Q: The target is proteasome subunit alpha type-4-like from Diaphorina citri.

Target sequence: MASRLTLKEAQALAIKVLSKILDMTKLTPDKVELATLTRENGKTYTRILSAKQVEQLIADHEKAEALEKEKEKQAKAASTSSS

Starting minibinder: PSSRLREVVEEARRKLAEYMAKGKIREFLEKMLEIAAEELAPEEEVIFLVAVLKLPGGGVFVAVMPSDEEEFAELEDEITEEVRELVRERRRRQ

This is the structural model for those sequences.
């Protein structure tokens, strides 16, 4: 069985890709439509996300990006002090 | 399986262009999900995502996001190149 992303991870990655596509333009929920398909125990679940759900995913993406920048900053500070 | 699914989705996207031209994005998404459900093995647990992005110059971009992390990374590069081409085409005053 191949390694698979969770639904949450797949949604987060999709937002990351879409924000990269827009280049200099801010990603907003009114510009995005997301639809998901999952299959569990032979049952297929489809969903088209609301604008509010997309807005939350964008906010989560921005938070994750800020956290990664914070970790890189702390790692560099620690490394610089050691040297 | 995910690269075959992407090819099927791309072909369906071309067939469903009329929906997009009429602004029927939700109907387009429903048809794409229906096609994907038909192509996936019934016993396989899978995550599949279709994203539609409204571009600044008008028009739309459609991407299919497979559940496989390696294929998703590959798709990221392809999506970037497709968007650059769409922006160039849009500059011809469409």
């Amino acid at each position: 069985m191949a390694s698979r992303l969770t639904l949450k991870e797949a949604q987060a990655l999709a937002i990351k890709v879409l924000s990269k596509i827009l280049d200099m333009t801010k990603l907003t929920p009114d510009k995005v439509e997301l639809a998901t398909l999952t299959r569990e125990n032979g049952k297929t679940y489809t969903r088209i996300l609301s604008a509010k759900q997309v807005e939350q995913l964008i906010a989560d993406h921005e938070k994750a990006e800020a956290l990664e920048k914070e970790k890189e900053k702390q790692a560099k500070a620690a490394s610089t002090s050691s040297s | 399986p995910s690269s075959r699914l992407r090819e099927v989705v791309e072909e369906a996207r071309r067939k469903l262009a009329e929906y997009m031209a009429k602004g029927k994005i939700r109907e387009f998404l429903e048809k794409m999900l229906e096609i994907a459900a038909e192509e996936l093995a019934p016993e396989e647990e899978v995550i599949f995502l279709v994203a539609v992005l409204k571009l600044p110059g008008g028009g739309v971009f459609v991407a299919v996001m497979p559940s496989d992390e390696e294929e998703f990374a590959e798709l990221e590069d392809e999506i970037t190149e497709e968007v650059r081409e769409l922006v160039r085409e849009r500059r011809r005053r469409q």

A: All structures and effects described here are determined by computation, not by experiment.

Q: The first step is L40E, in binder helix 2. Which binds more strongly, the variant or the starting design?

A: The start is predicted to bind more strongly and remains the running best. Neither has a reliable docked position, so contacts cannot explain the difference.

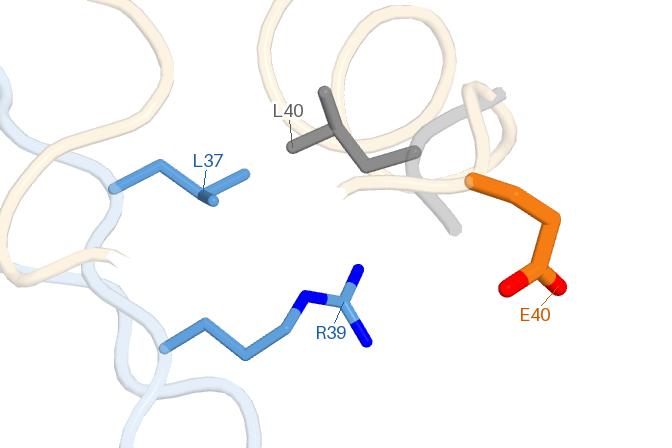
L40E near target L37 and R39, with the old side chain gray, the new one orange and target residues blue. In every panel, a dashed line is a polar contact in that particular model; the description keeps to bonds found in a majority of the models.

Q: Take L33Y and L40F in helix 2, A41P in a loop and V52A in strand 1. Is that a tighter or a looser binder?

A: Looser, by prediction. Its placement is still uncertain, and no single substitution can be blamed.

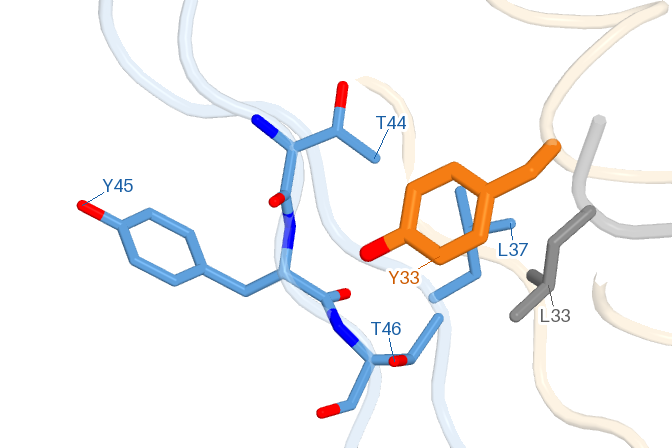
L33Y with target L37, T44, Y45 and T46, the old binder laid onto the new pose.

Q: Does combining L33P in helix 2, V50L in strand 1, and F72Y and E76F in helix 3 retain, exceed or fall short of the running best's binding?

A: It is predicted to fall short, again without a settled interface. Proline may disrupt helix 2, since it lacks a backbone hydrogen bond donor.

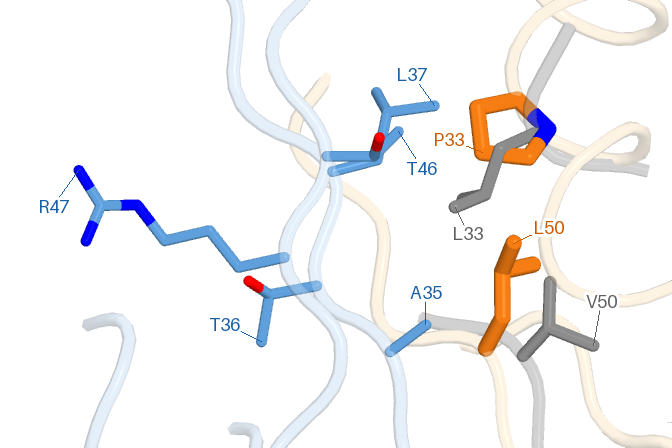
L33P and V50L with target A35, T36, L37, T46 and R47.

Q: How do I25V and L29E in helix 2, E45D in a loop and F72Y in helix 3 rank against the running best?

A: The running best is predicted to be stronger. There are no dependable contacts to say why.

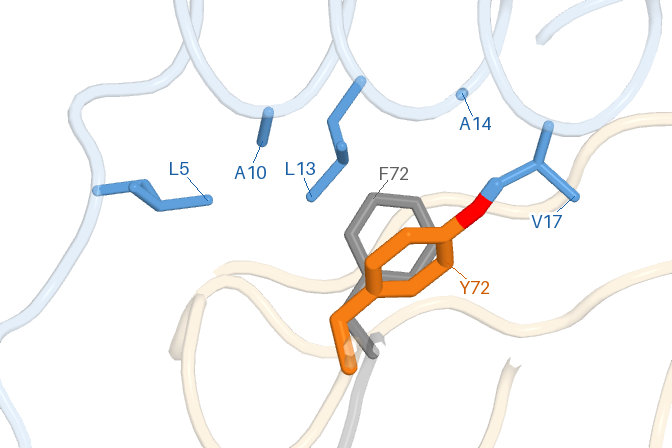
F72Y with target L5, A10, L13, A14 and V17.

Q: V83G removes a helix 3 side chain whose contacts are unknown. Tighter or looser?

A: Much tighter in the prediction, and it becomes the running best. The binder now docks in a well-defined way, pairing strand 1 with a target strand, while G83 just grazes target I21. Glycine usually destabilizes helices, but here losing the branched valine may let helix 3 settle against the target's helix.

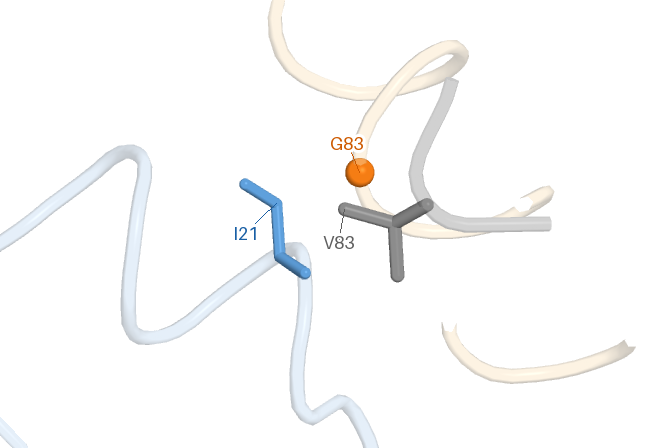
V83G beside target I21.

Q: Next come the loop substitutions A41L and E45R, with R91K in helix 3. The backbones of binder A41 and E45 hydrogen-bond to target R39 and R4 respectively, and R91 bonds to target T25. Is binding retained?

A: Predicted binding falls far short. All those bonds disappear, as does the one from binder L40 to target R39. L41 and R45 only brush the target, and K91 has no lasting contact. A positive charge at 45 may be unwelcome near the target's arginines, though this step does not isolate it.

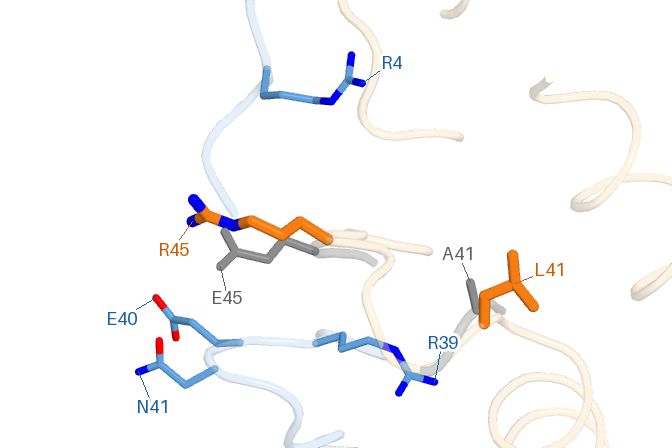
E45R and A41L with target R4, R39, E40 and N41.

Q: Consider E44M, F48H, P66E and R91H. Loop residues E44 and P66 skim target R39 and L5 respectively, F48 in strand 1 packs against target L37 and pairs with its backbone, and R91 bonds to target T25. Which design is stronger?

A: The running best, by a wide predicted margin. The variant no longer docks reliably. Polar histidine may cover target L37 less well than phenylalanine, but the other substitutions could contribute.

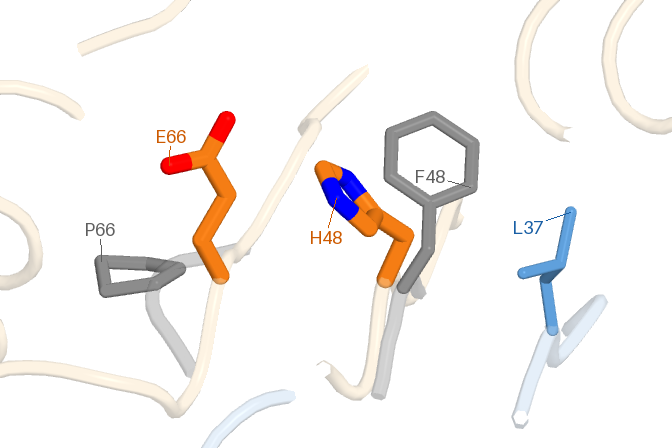
F48H and P66E with target L37.

Q: What about F48M, A51W and L53Y in strand 1, plus V87W in helix 3? F48 meets target L37, A51 meets target L18, L53 nestles among target L18, I21, L22 and K31, and V87 grazes target I21. Tighter or looser?

A: Far looser, as modelled. M48 keeps its contacts, W51 spreads over target A14, V17, L18 and L34, and W87 reaches target L22 and T25. However, Y53 leaves target L18 and I21, and binder K54 and P56 lose target D30 and L22. The added bulk probably pries that end of the strand away.

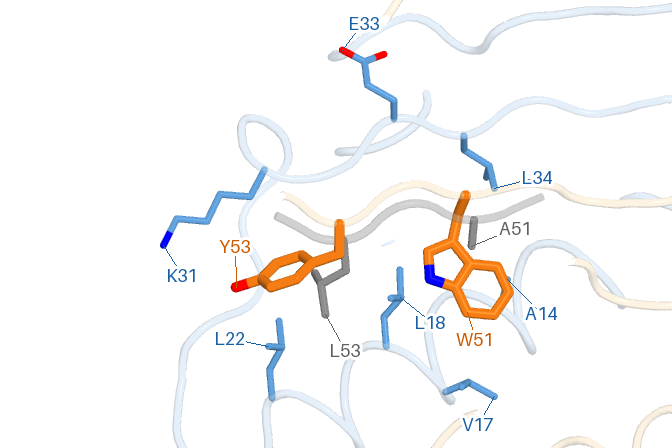
L53Y and A51W with target A14, V17, L18, L22, K31 and L34.

Q: Now P1S at the N-terminus, L5E in helix 1 and P42D in a loop. Of these, only P42 touches the target, lightly, at R39 and G42. Does the variant match, exceed or fall short of the running best?

A: It exceeds it in predicted binding, and all three substitutions carry forward. None makes a steady target contact, although a backbone hydrogen bond to target R39 shifts from binder A37 to E43. The loop may sit differently without proline, but the contacts do not clearly explain the gain.

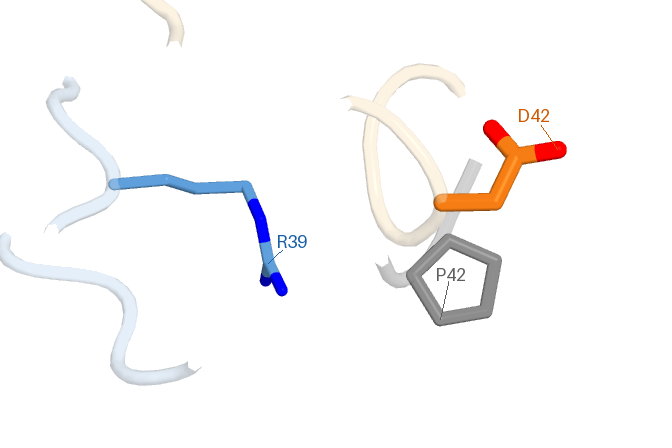
P42D near target R39.

Q: How would you rank L33R, A37F, L53Y and R84Q together? In helix 2, L33 covers target A35, T36, L37 and T46, and A37 skims target L37. L53 sits by target L18, I21, L22 and K31. In helix 3, R84 bonds to the target's K20 backbone and leans on its I21.

A: The running best is predicted to be far stronger. The variant has no trustworthy placement. Burying a charge at 33 is a plausible cause, and tyrosine at 53 is again a suspect.

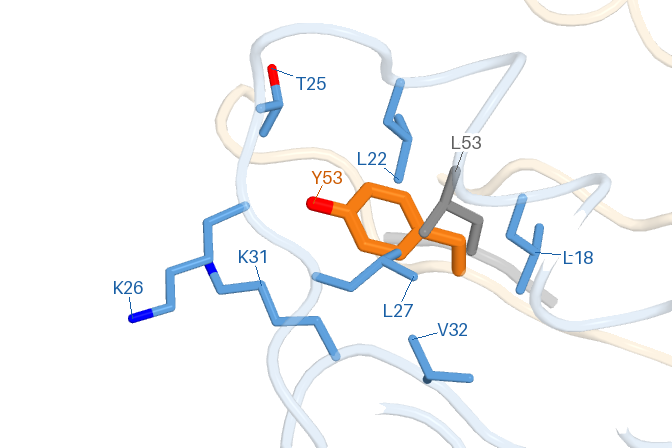
L53Y with target L18, L22, T25, L27, K31 and V32.

Q: Another step joins L40M, I47E, V52A and G83V. L40 brushes target R39, I47 in strand 1 rests on target T6 and L7, V52 pairs with the backbone of target E33, and G83 grazes target I21. Tighter or looser?

A: Much looser by prediction, and the defined docking is lost. Restoring valine at 83 undoes the substitution that first gave a clear interface, so it probably matters. Glutamate at 47 may also suit the nonpolar target L7 poorly.

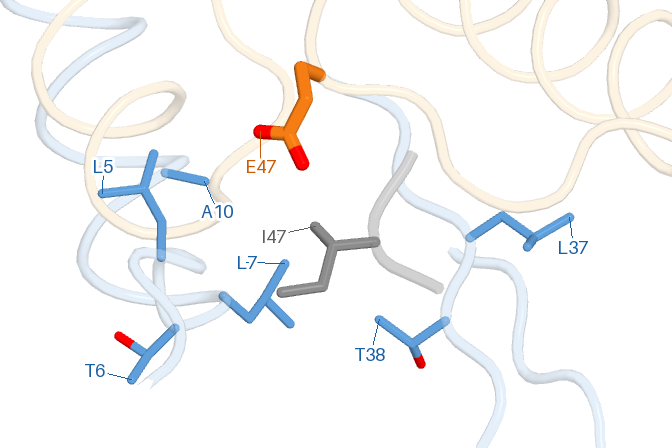
I47E with target T6, L7, A10 and T38, the variant laid onto the earlier design's pose.

Q: Is binding retained with V50L, P66M and V87I? V50 pairs with the backbone of target A35, while P66 and V87 lightly touch target L5 and I21 respectively.

A: Computed binding falls short. L50 keeps the pairing and I87 packs against target I21 and L22, but M66 has no stable contact, and binder S67 and E69 lose their backbone bonds to target L5 and S3. Proline may hold this loop in shape for pairing with the target's N-terminal segment.

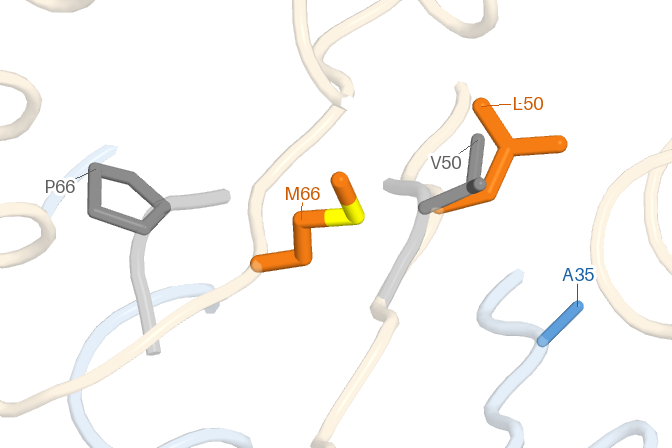
V50L and P66M with target A35.

Q: F72I alone changes a helix 3 residue lying against target L13 and V17. Which binds more strongly?

A: Neither; they look equivalent in the prediction, so the running best keeps F72. I72 packs against target L5 and L13, and binder M65 and E76 also pick up target L13. This patch seems able to accommodate a smaller hydrophobic side chain.

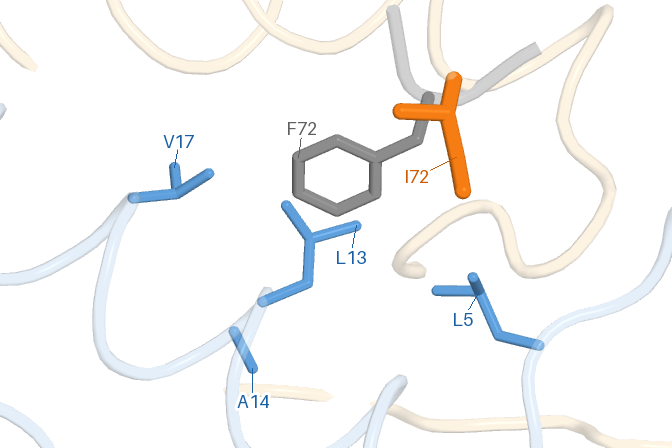
F72I with target L5, L13, A14 and V17.

Q: Suppose F72I comes with E45T and E76N. Binder E45 has a backbone bond and a salt bridge to target R4, and E76 in helix 3 forms salt bridges with target K16 and K20. Tighter or looser?

A: Far looser, as computed. T45 keeps the backbone bond, but the salt bridges vanish, and neither I72 nor N76 stays in touch with the target. Since F72I alone is tolerated, losing one or both acidic side chains is the likelier cause.

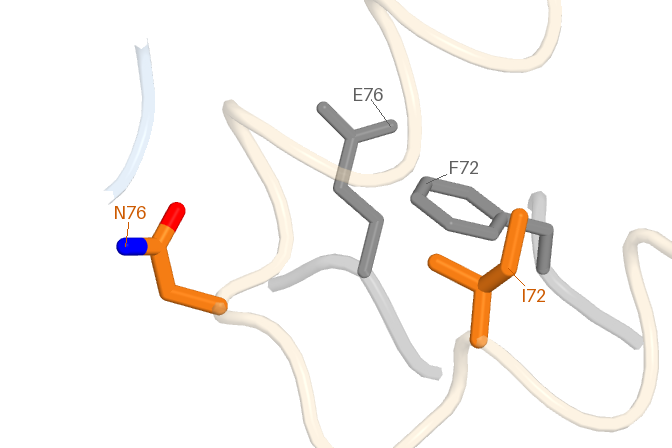
F72I and E76N, the old binder laid onto the new pose, with no target residue close enough to draw.

Q: Do E43Q, L49D, K54E and D68E retain binding? In the loops, the E43 backbone bonds to target R39, and D68 skims target S3, R4 and L5. In strand 1, L49 packs against target A10, Q11, A14 and T36, and K54 bonds to the backbones of target D30 and K31.

A: The variant is predicted to fall far short, with no dependable docking. Aspartate at 49 is a likely contributor, because it puts a charge where leucine was tucked between the target's helix and strand.

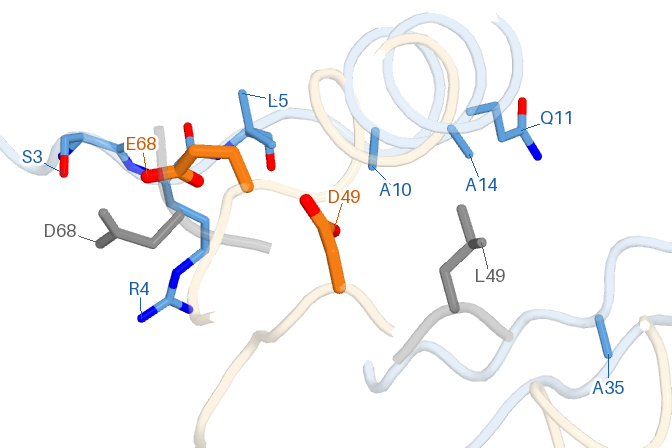
L49D and D68E with target S3, R4, L5, A10, Q11 and A14, the variant laid onto the earlier design's pose.

Q: Rank A37E, V46L, K54Y and M65I against the running best. A37 grazes target L37. In strand 1, V46 packs and pairs with target R39, and K54 engages target D30 and K31. Loop residue M65 lies on target A14 and V17.

A: The variant is predicted to be stronger and becomes the running best. E37 packs against target L37 and T44, and L46 adds target L37. Y54 keeps target K31 and trades the bond to target D30 for packing and a hydrogen bond with target E33. I65 touches only target A14. Fuller coverage of the target's sheet may explain the gain, though no substitution can be credited alone.

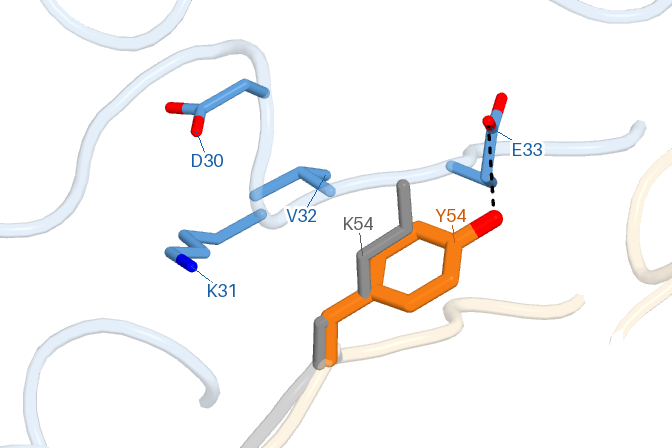
K54Y with target D30, K31, V32 and E33.

Q: Is a variant with L29E, L49A and R91F tighter or looser? L29 rests on target E33, A35 and I48, L49 on target A10, Q11 and T36, and R91 bonds to target T25.

A: Much looser, by prediction. E29 bonds to target T46 but leaves target E33 and A35, A49 reaches only target A10, and F91 touches target T25 without a hydrogen bond. Losing the packing of the leucines probably outweighs the new polar contact.

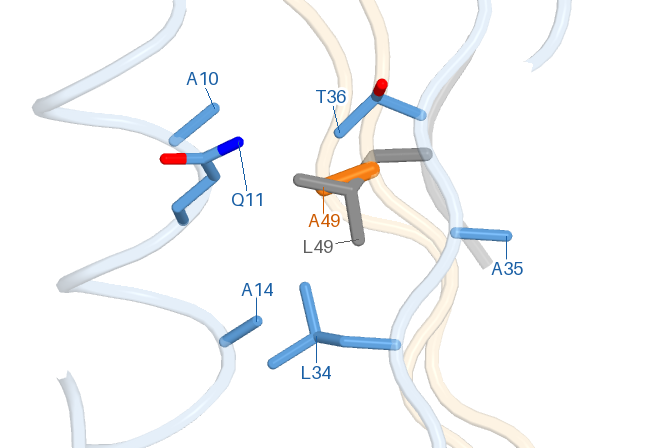
L49A with target A10, Q11, A14 and T36.

Q: F48Y, V50I, V52I and Y54W all lie in strand 1, whose backbone pairs there with target L37, A35, E33 and K31 respectively. V52 and Y54 also pack against target E33. Is binding retained, exceeded or reduced?

A: Predicted binding falls short. The backbone pairing survives, but I52 and W54 no longer pack against target E33, and the tyrosine's hydrogen bond to it is gone. That suggests side-chain fit matters even with the strand in register.

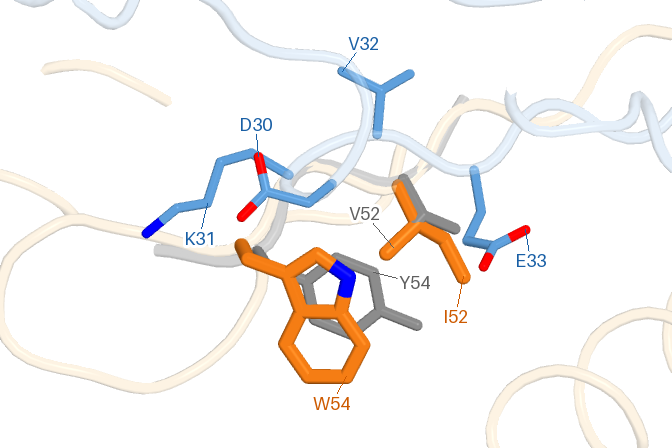
Y54W and V52I with target D30, K31, V32 and E33.

Q: L49R alone replaces the leucine lying against target A10, Q11 and T36. Which design binds more strongly?

A: The running best, by a large predicted margin. R49 bonds to the backbone of target A10 but loses target Q11 and T36, while binder S67 and D68 lose their bonds to target L5 and S3. The site appears too snug and nonpolar for a long, charged side chain, and a preference for leucine also fits the aspartate and alanine variants.

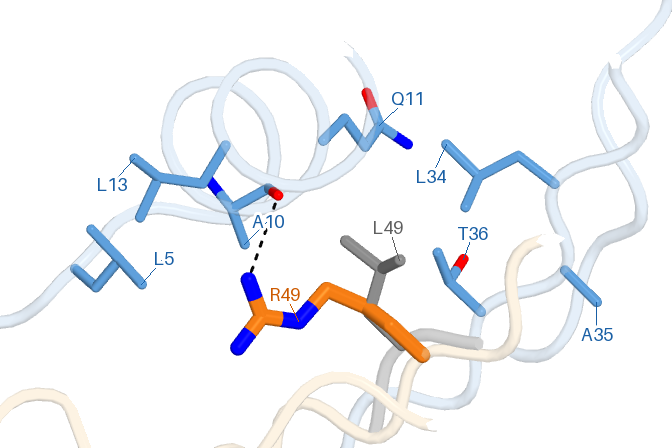
L49R with target L5, A10, Q11, L13, L34 and T36.

Q: Which design is best overall?

A: The one carrying V83G, then P1S, L5E and P42D, then A37E, V46L, K54Y and M65I. It is predicted to bind far better than the start, with a well-defined interface.

Final sequence: SSSREREVVEEARRKLAEYMAKGKIREFLEKMLEIAEEELADEEELIFLVAVLYLPGGGVFVAVIPSDEEEFAELEDEITEEGRELVRERRRRQ

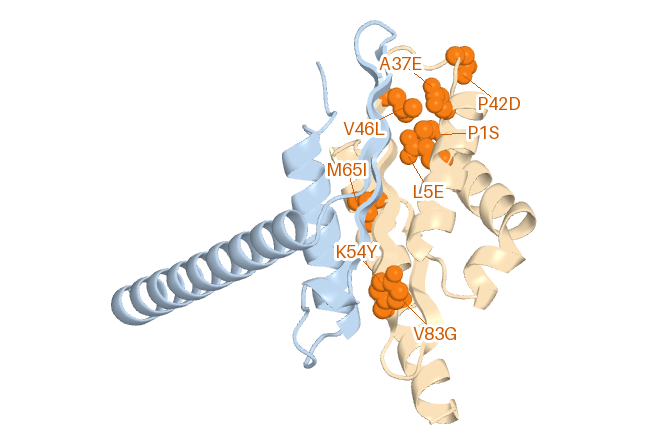
The whole final complex, with the target pale blue, the binder pale orange and side chains that differ from the start as orange spheres.

Q: What does this target want from a binder?

A: The predictions favor a binder strand, residues 46 to 54, paired with the target's backbone from R39 to K31. Hydrophobic side chains of modest size, I47, L49, A51 and L53, face the target's helix, with the clearest evidence for leucine at 49. On the other face, L46 and F48 cover target L37, and Y54 bonds to target E33. Binder L29 and L33 add nonpolar packing on the sheet.

In helix 3, they favor glycine at 83, phenylalanine or isoleucine at 72, an acid at 76 facing target K16 and K20, and arginines at 84 and 91 for hydrogen bonds. They argue against valine at 83 and arginine at 49. Less certainly, since these came in combinations, they also disfavor charges at 29, 33 and 47, bulky aromatics at 51 and 53, and losing E45 or P66.